A binder at this site has to solve a mixed chemical problem: oily side chains, charges and exposed backbone lie close together, and any polar group it buries needs a partner to replace water. The target is L-dopachrome isomerase from Flavonifractor, and the binder is a nanobody.

Target sequence: MPCIVMYTNVEVPKEKAEELKKALVVSWEKLPGKSERWLMTTIRDNTTMFFGGKDTPAAFVNFKILGSLGRENCEILNEEFLTDVSQVLGIQKERIFVAHDECPSWGWVKN

Starting nanobody: QVQLQESGGGLVQAGGSLRVSCAASGRPVNNLNMAWFRQAPGKEREFLAAMLLPGEKEYGDSVRGRFTISRDYAKNSVDLQLDGLRPEDTAVYYCAATSQFYDEPKEEYFDYWGQGTQVTVSS

Here is the predicted structure of the unmutated complex.
């Protein structure tokens, strides 16, 4: 279950959130066999955020995945997600960070 | 790490039935996309069935209507019921698993493989 959790101190109106979601999906789908079908995207705007002692525009993307995508795929997504956030939200690339969280366990309904 | 162990293979007469089971260790089966493949001597590995999370089932064309995949949470296994067996069903049956979500159960998407169980169908 892939889940993109993005935090930013910038306000993200609904139209921008939809634009960002579309860009992130395109980037995700560059990986073979991946689609939006199983992708969750959540955007937390207007958060209190400091980087380098400053509260100027910044963002942090925590990408949660069950198991591992492997190093090469993580590096692809790091570059793609960082670029997507910068382009859509106008945040300087130097103030955007992407981290992968390889979850050993995931819960959902049993059928 | 996930380890897979197949069981339930054997010799059966044409028209008979077998149940093969794939027990997973290291991760619950509700955190795995699991599939069955088979390979006969001199042939390419063939997709049979998949149990995709959360509970979606897919079948290969050659076995649709004869084979049934199911999940057993108590045994932490994914089982394949083989009905209406024919001599051409003779093969080694392999279990495979991945934690990753893919749109289709392609062989190259599976990270973990069992050693296989032999199914032999006599005339």
């Amino acid at each position: 279950m892939p889940c993109i959790v993005m935090y930013t101190n910038v306000e993200v109106p609904k139209e921008k959130a939809e634009e960002l979601k579309k860009a992130l999906v395109v980037s995700w789908e560059k990986l073979p066999g991946k689609s939006e079908r199983w992708l969750m995207t959540t955007i937390r705007d207007n958060t209190t955020m400091f980087f380098g002692g400053k509260d100027t525009p910044a963002a942090f993307v925590n990408f949660k995945i069950l198991g591992s995508l492997g190093r090469e795929n993580c590096e692809i997504l790091n570059e793609e997600f960082l670029t997507d956030v910068s382009q859509v939200l106008g945040i300087q690339k130097e103030r955007i960070f992407v981290a992968h969280d390889e979850c050993p366990s995931w819960g959902w309904v049993k059928n | 790490q996930v380890q897979l162990q197949e069981s339930g293979g054997g010799l059966v007469q044409a028209g008979g039935s077998l149940r093969v089971s794939c027990a997973a260790s290291g991760r619950p089966v509700n955190n795995l996309n699991m599939a069955w493949f088979r390979q006969a001597p001199g042939k390419e590995r063939e997709f049979l069935a998949a149990m995709l999370l959360p509970g979606e089932k897919e079948y290969g064309d050659s076995v649709r209507g004869r084979f049934t995949i199911s999940r057993d949470y108590a045994k932490n296994s994914v089982d394949l019921q083989l009905d209406g067996l024919r001599p051409e069903d003779t093969a080694v049956y392999y279990c495979a698993a991945t934690s990753q979500f893919y749109d289709e159960p392609k062989e190259e998407y599976f990270d973990y493989w069992g050693q296989g169980t032999q199914v032999t169908v006599s005339s």

All structures and outcomes here are computed, with no assay behind them. Numbering runs sequentially along each chain and follows no antibody scheme. Each trial mutates the template, the best design so far. The first template is the starting nanobody, which has no reliably predicted binding position.

Problem 1. What is the expected affinity change for P54->N in CDR2 with F101->P in CDR3?

Solution. A decrease. Neither design settles convincingly on the target, so contacts cannot explain the difference.

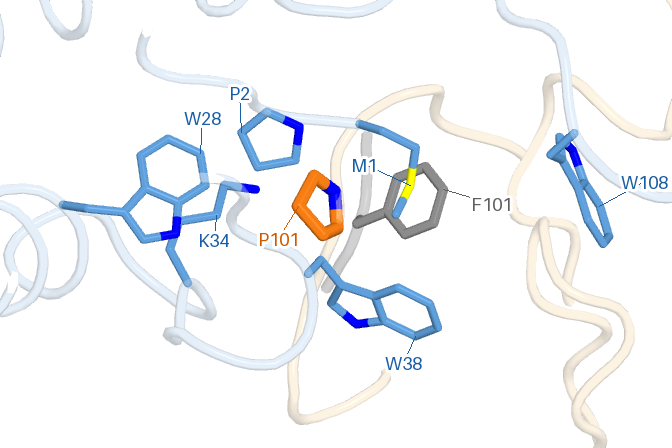
F101->P near target M1, W28 and W38, with the old side chain gray, the new one orange and target residues blue. In every panel, a dashed line is a polar contact in that particular model; only those that persist from model to model count as bonds in the text.

Problem 2. Is the variant with P54->V and S99->D, in CDR3, predicted to bind less or more avidly than the template?

Solution. More avidly. A defined complex appears. V54 rests against target M1 and W38, a nonpolar patch suited to valine, while the backbone of D99 hydrogen-bonds with target S68. The credit cannot be divided, and both mutations enter the template.

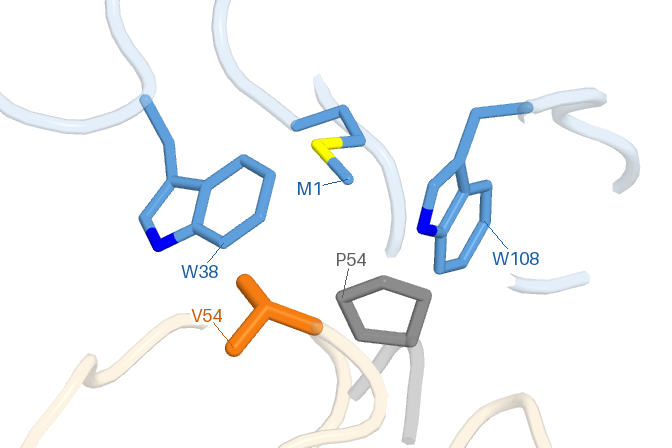
P54->V beside target M1, W38 and W108, with the two designs overlaid.

Problem 3. Does Y102->R in CDR3 undermine the template's predicted binding?

Solution. Yes, it undermines it. The tyrosine lies against target P32 and G33; with arginine, the docking becomes uncertain. A flat ring probably covers this proline-glycine stretch better than a flexible, charged chain.

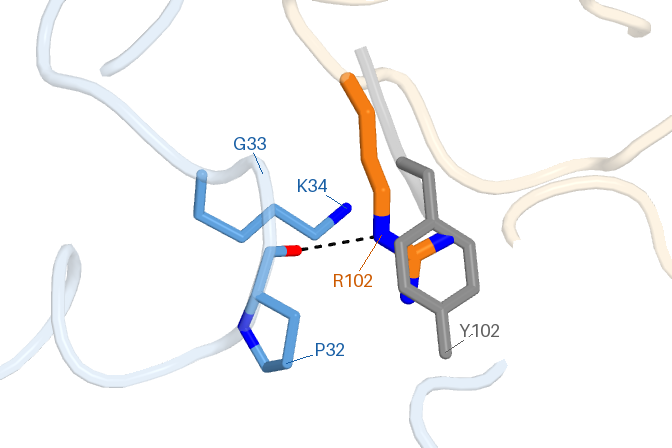
Y102->R near target P32, G33 and K34.

Problem 4. How is affinity expected to change with D99->S and Y109->R, both in CDR3?

Solution. It falls sharply, and no dependable complex remains. D99 bonds to target S68 through backbone, which serine also has. Y109 covers target P32 and G33 and hydrogen-bonds to the G33 backbone, so its loss is the likelier cause, though this pair cannot prove it.

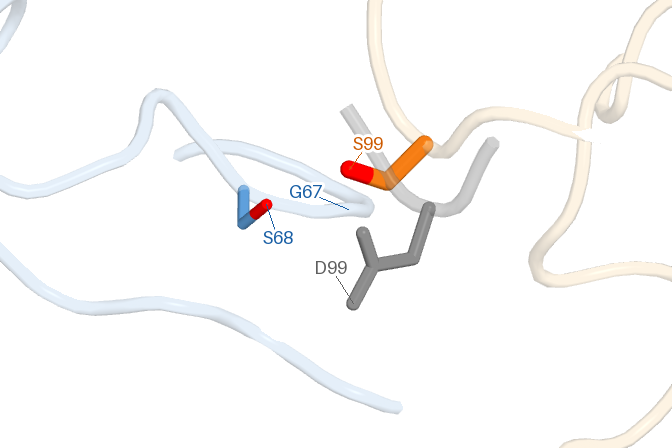
D99->S beside target G67 and S68, overlaid on the template's complex.

Problem 5. Should the F101->W variant bind less or more avidly, according to the prediction?

Solution. More avidly. Phenylalanine contacts target P2, W28 and I65. Tryptophan keeps these, along with backbone hydrogen bonds to target K34 and S68, and also reaches target M1, W38, L66 and the side of K34. The larger ring appears to fill a mostly hydrophobic pocket more completely. W101 joins the template.

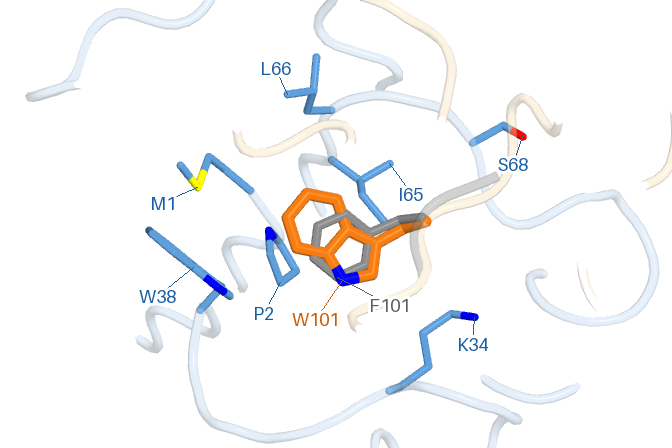
F101->W among target M1, P2, K34, W38, I65 and L66.

Problem 6. Do R27->N in CDR1 and Y102->R weaken the modelled binding?

Solution. Yes, severely. R27 forms a salt bridge with target E102, and binder Y102 leans on target P32; the variant has no trustworthy placement. Y102->R is harmful alone, and the share due to N27 is uncertain.

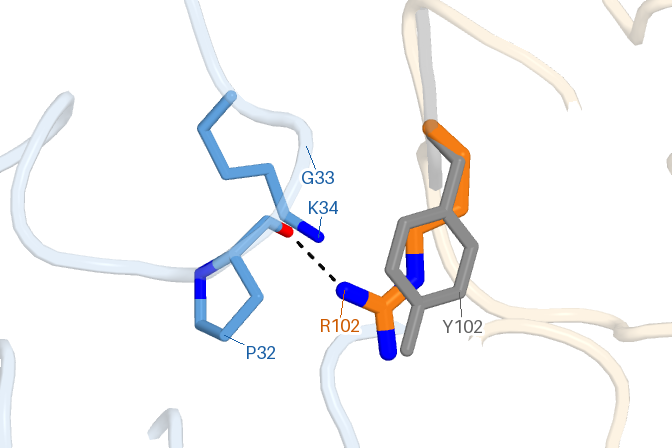
Y102->R beside target P32, G33 and K34.

Problem 7. What affinity change is expected from R27->D with Y109->R?

Solution. A large decrease, again without a defined complex. Aspartate would bring a like charge toward target E102, and arginine removes the ring lying on target G33. Either could be responsible.

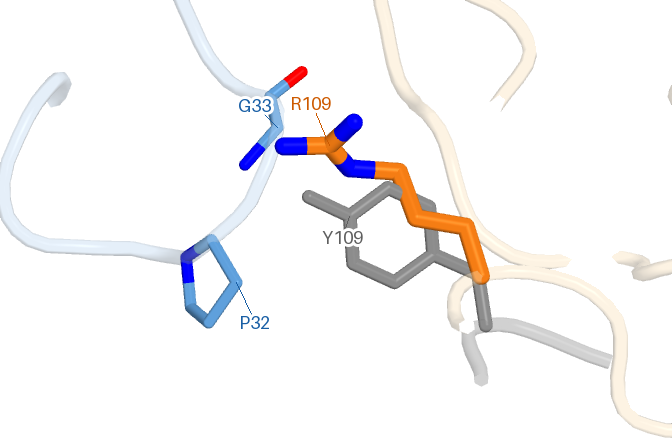
Y109->R near target P32 and G33.

Problem 8. With L53->M in CDR2, is predicted binding less or more avid?

Solution. More avid. Leucine touches target L66, while methionine extends across both L66 and G67. Its unbranched, nonpolar chain may follow this loop more closely. The template takes on M53.

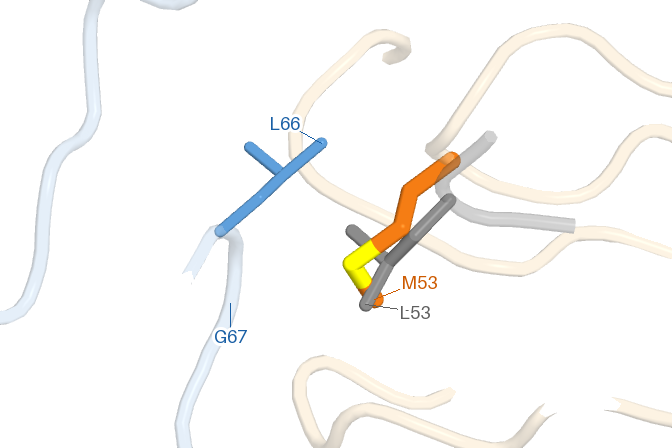
L53->M next to target L66 and G67.

Problem 9. Is N31->D in CDR1 predicted to undercut the template?

Solution. Yes. Asparagine sits against target P104 and hydrogen-bonds to its backbone, whereas aspartate only grazes target L66, G67 and P104. Proline's backbone offers just an acceptor, so the likely loss is asparagine's donor group.

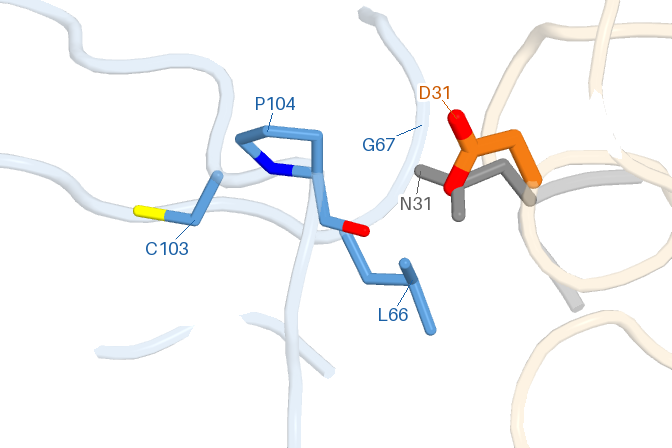
N31->D near target L66, G67 and P104.

Problem 10. What happens to expected affinity with Y102->K and D103->L in CDR3?

Solution. It drops steeply, and the docking becomes unreliable. Besides the ring on target P32 and G33, the variant gives up D103, which touches target K34 and hydrogen-bonds to G33 and S35. Leucine's side chain cannot bond to S35, but the two effects are not separable.

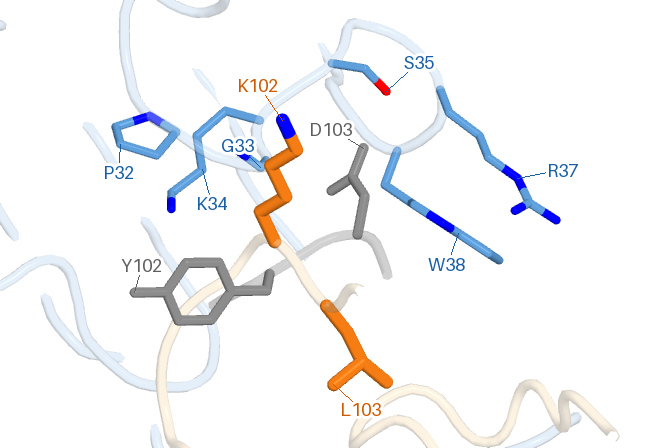
Y102->K and D103->L along target P32 to W38, overlaid on the template's complex.

Problem 11. Is the Y109->M variant modelled as a less or more avid binder?

Solution. Far less avid. Tyrosine lies firmly on target G33, which methionine merely brushes. Nonpolar character alone seems insufficient: glycine leaves the backbone exposed, and a broad ring can cover it.

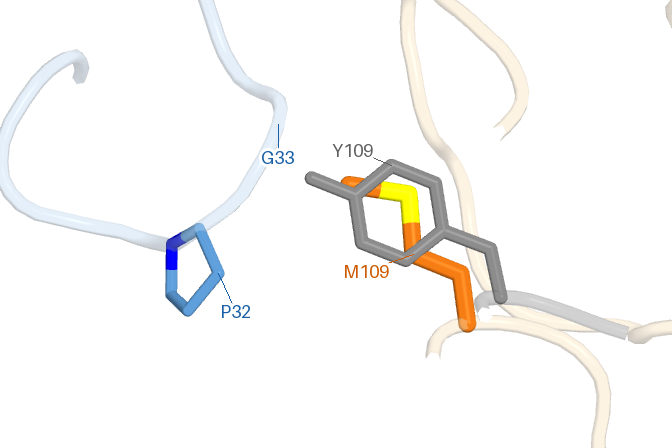
Y109->M beside target P32 and G33.

Problem 12. Do N30->G in CDR1 and V54->F erode predicted binding?

Solution. Yes. Binder position 30 is marginal before and after. F54 keeps valine's contacts with target W38 and W108 and adds target M1, so contacts do not explain the decline. Ring bulk or glycine's flexibility could be the cost.

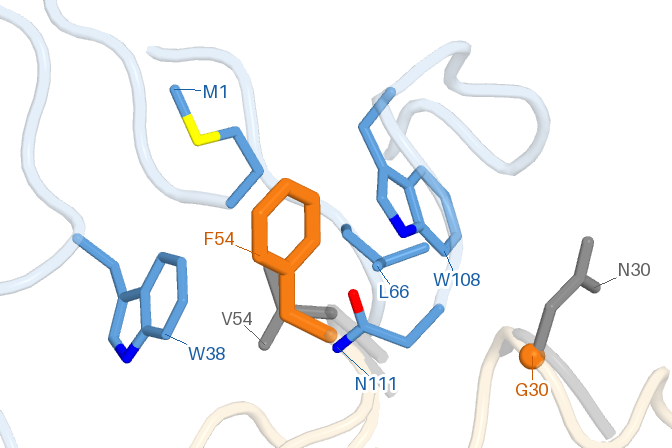
N30->G and V54->F with target M1, W38, L66, W108 and N111.

Problem 13. What is the expected effect of Y102->G on affinity?

Solution. A large decrease. With no side chain to cover target P32 and G33, the nanobody has no clear placement. Since glycine adds no charge, the missing ring plausibly explains the arginine and lysine results too.

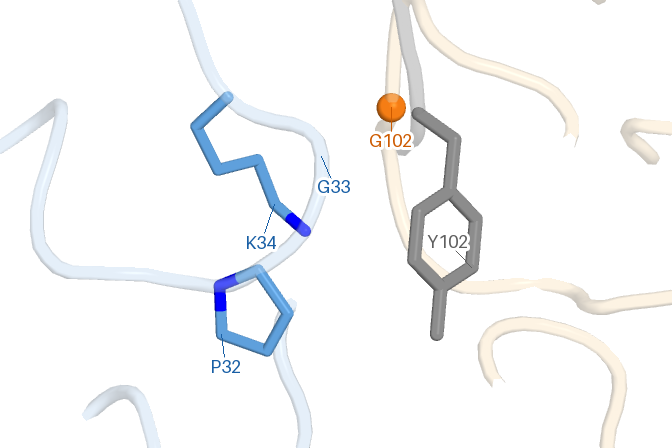
Y102->G near target P32, G33 and K34.

Problem 14. Does E56->K in CDR2 make computed binding less or more avid?

Solution. Less avid. Glutamate forms a salt bridge with target R37 and rests on target W38. Lysine loses both and puts a positive charge near R37, probably turning attraction into repulsion.

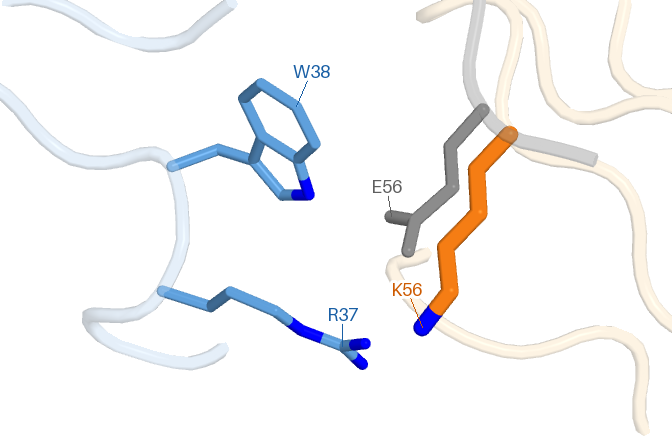
E56->K beside target R37 and W38.

Problem 15. Do R27->K and N31->P compromise the predicted interaction?

Solution. Yes. R27 by now only skims target G67 and E102, and lysine makes no lasting contact. P31 touches target L66 but gives up the hydrogen bond to target P104, while binder V54 loses target W108. As with aspartate, the missing donor is a plausible cause, though not isolated here.

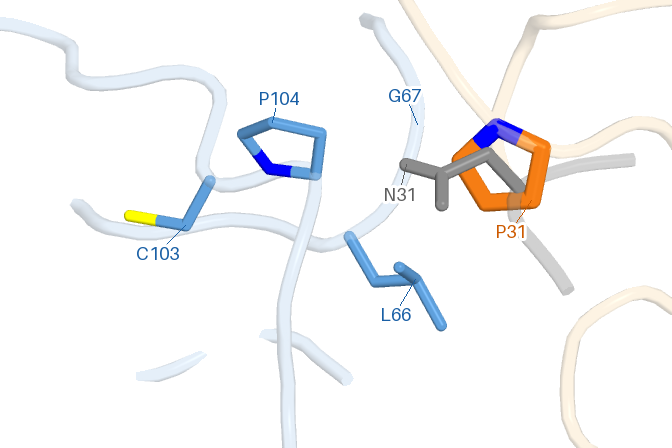
N31->P near target L66, G67 and P104.

Problem 16. What change in affinity is expected for M34->L in CDR1?

Solution. None to speak of. Neither side chain engages the target consistently, and the template keeps methionine.

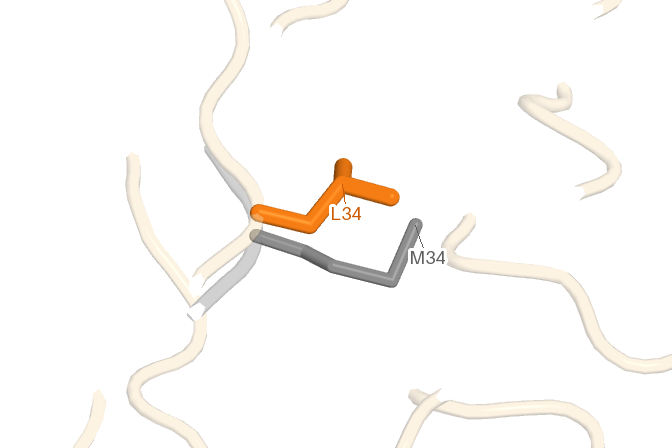
M34->L, with no target residue near enough to draw.

Problem 17. Are D99->A and Q100->E in CDR3 predicted to give less or more avid binding?

Solution. More avid. A99 retains the backbone hydrogen bonds to target S68, so these need no aspartate. Q100 only grazes target S68 and L69, whereas E100 forms a salt bridge with target K34 and a hydrogen bond to target N73. Those bonds probably drive the gain, although neither mutation is tested alone. Both enter the template.

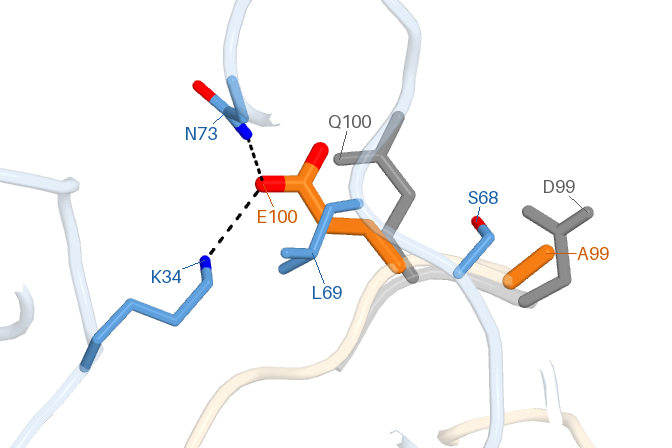
D99->A and Q100->E among target K34, S68, L69 and N73.

Problem 18. Does the variant with N30->S and E104->M, in CDR3, lose ground in predicted binding?

Solution. No, it keeps pace. Binder position 30 still just brushes target L66. M104 sits closer against target G33 than glutamate does, without evident benefit. The template is unchanged.

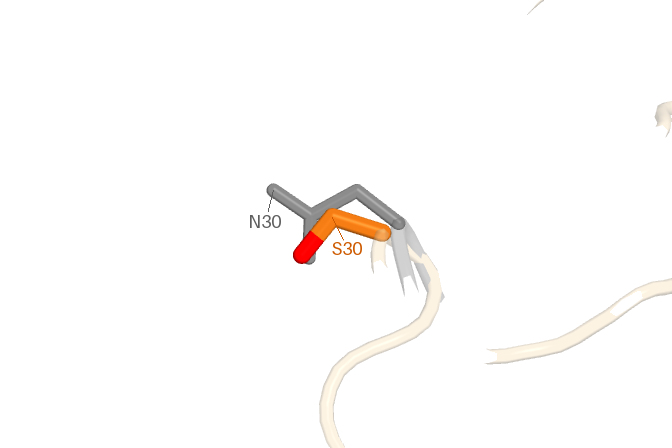
N30->S, with no target residue within drawing range.

Problem 19. How does expected affinity respond to R27->K with D103->E?

Solution. It hardly moves. K27 sheds arginine's faint contacts. E103 preserves the hydrogen bonds to target G33 and S35 and adds contact with target K34 and W38. Binder V54 gains target M1, while binder Y102 loses target G33, so these shifts may cancel. The template stays as it is.

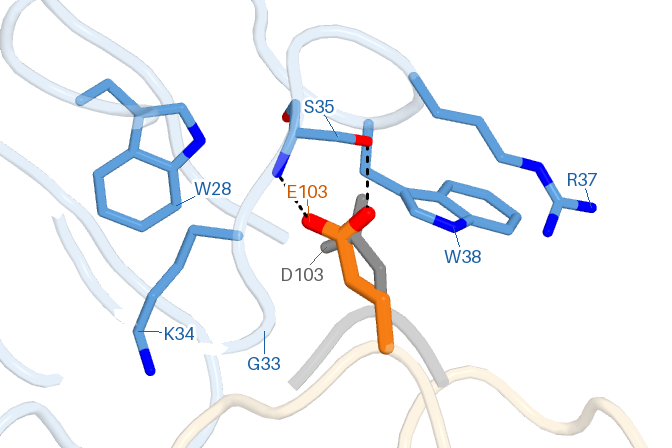
D103->E near target G33, K34, S35 and W38.

The best design comes from trial 17 and differs from the start by L53->M, P54->V, S99->A, Q100->E and F101->W. It is predicted to bind far better, with a confidently modelled interface.

Final nanobody: QVQLQESGGGLVQAGGSLRVSCAASGRPVNNLNMAWFRQAPGKEREFLAAMLMVGEKEYGDSVRGRFTISRDYAKNSVDLQLDGLRPEDTAVYYCAATAEWYDEPKEEYFDYWGQGTQVTVSS

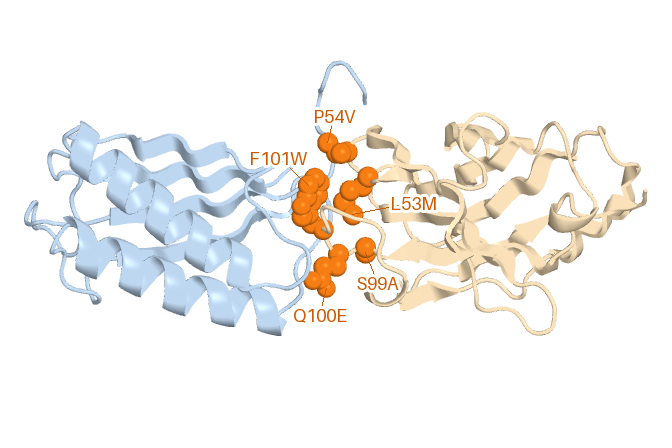
The final complex, with the target pale blue, the binder pale orange and side chains that differ from the start as orange spheres.

The predictions favor an interface built mainly on CDR3. Binder W101 fills the pocket around target M1, P2, W28, W38, I65 and L66, while tyrosines at binder 102 and 109 cover target P32 and G33. Acidic side chains suit binder 100, facing target K34 and N73, and binder 103, bonding to target S35. Binder 99 works through its backbone, and alanine suffices.

Around this core, the predictions favor methionine at binder 53 against target L66 and G67, valine at 54 against target W38 and W108, glutamate at 56 opposite target R37, and asparagine at 31 donating to the target P104 backbone. They argue against removing either tyrosine ring, placing positive charge beside target R37, or giving up the donor at binder 31.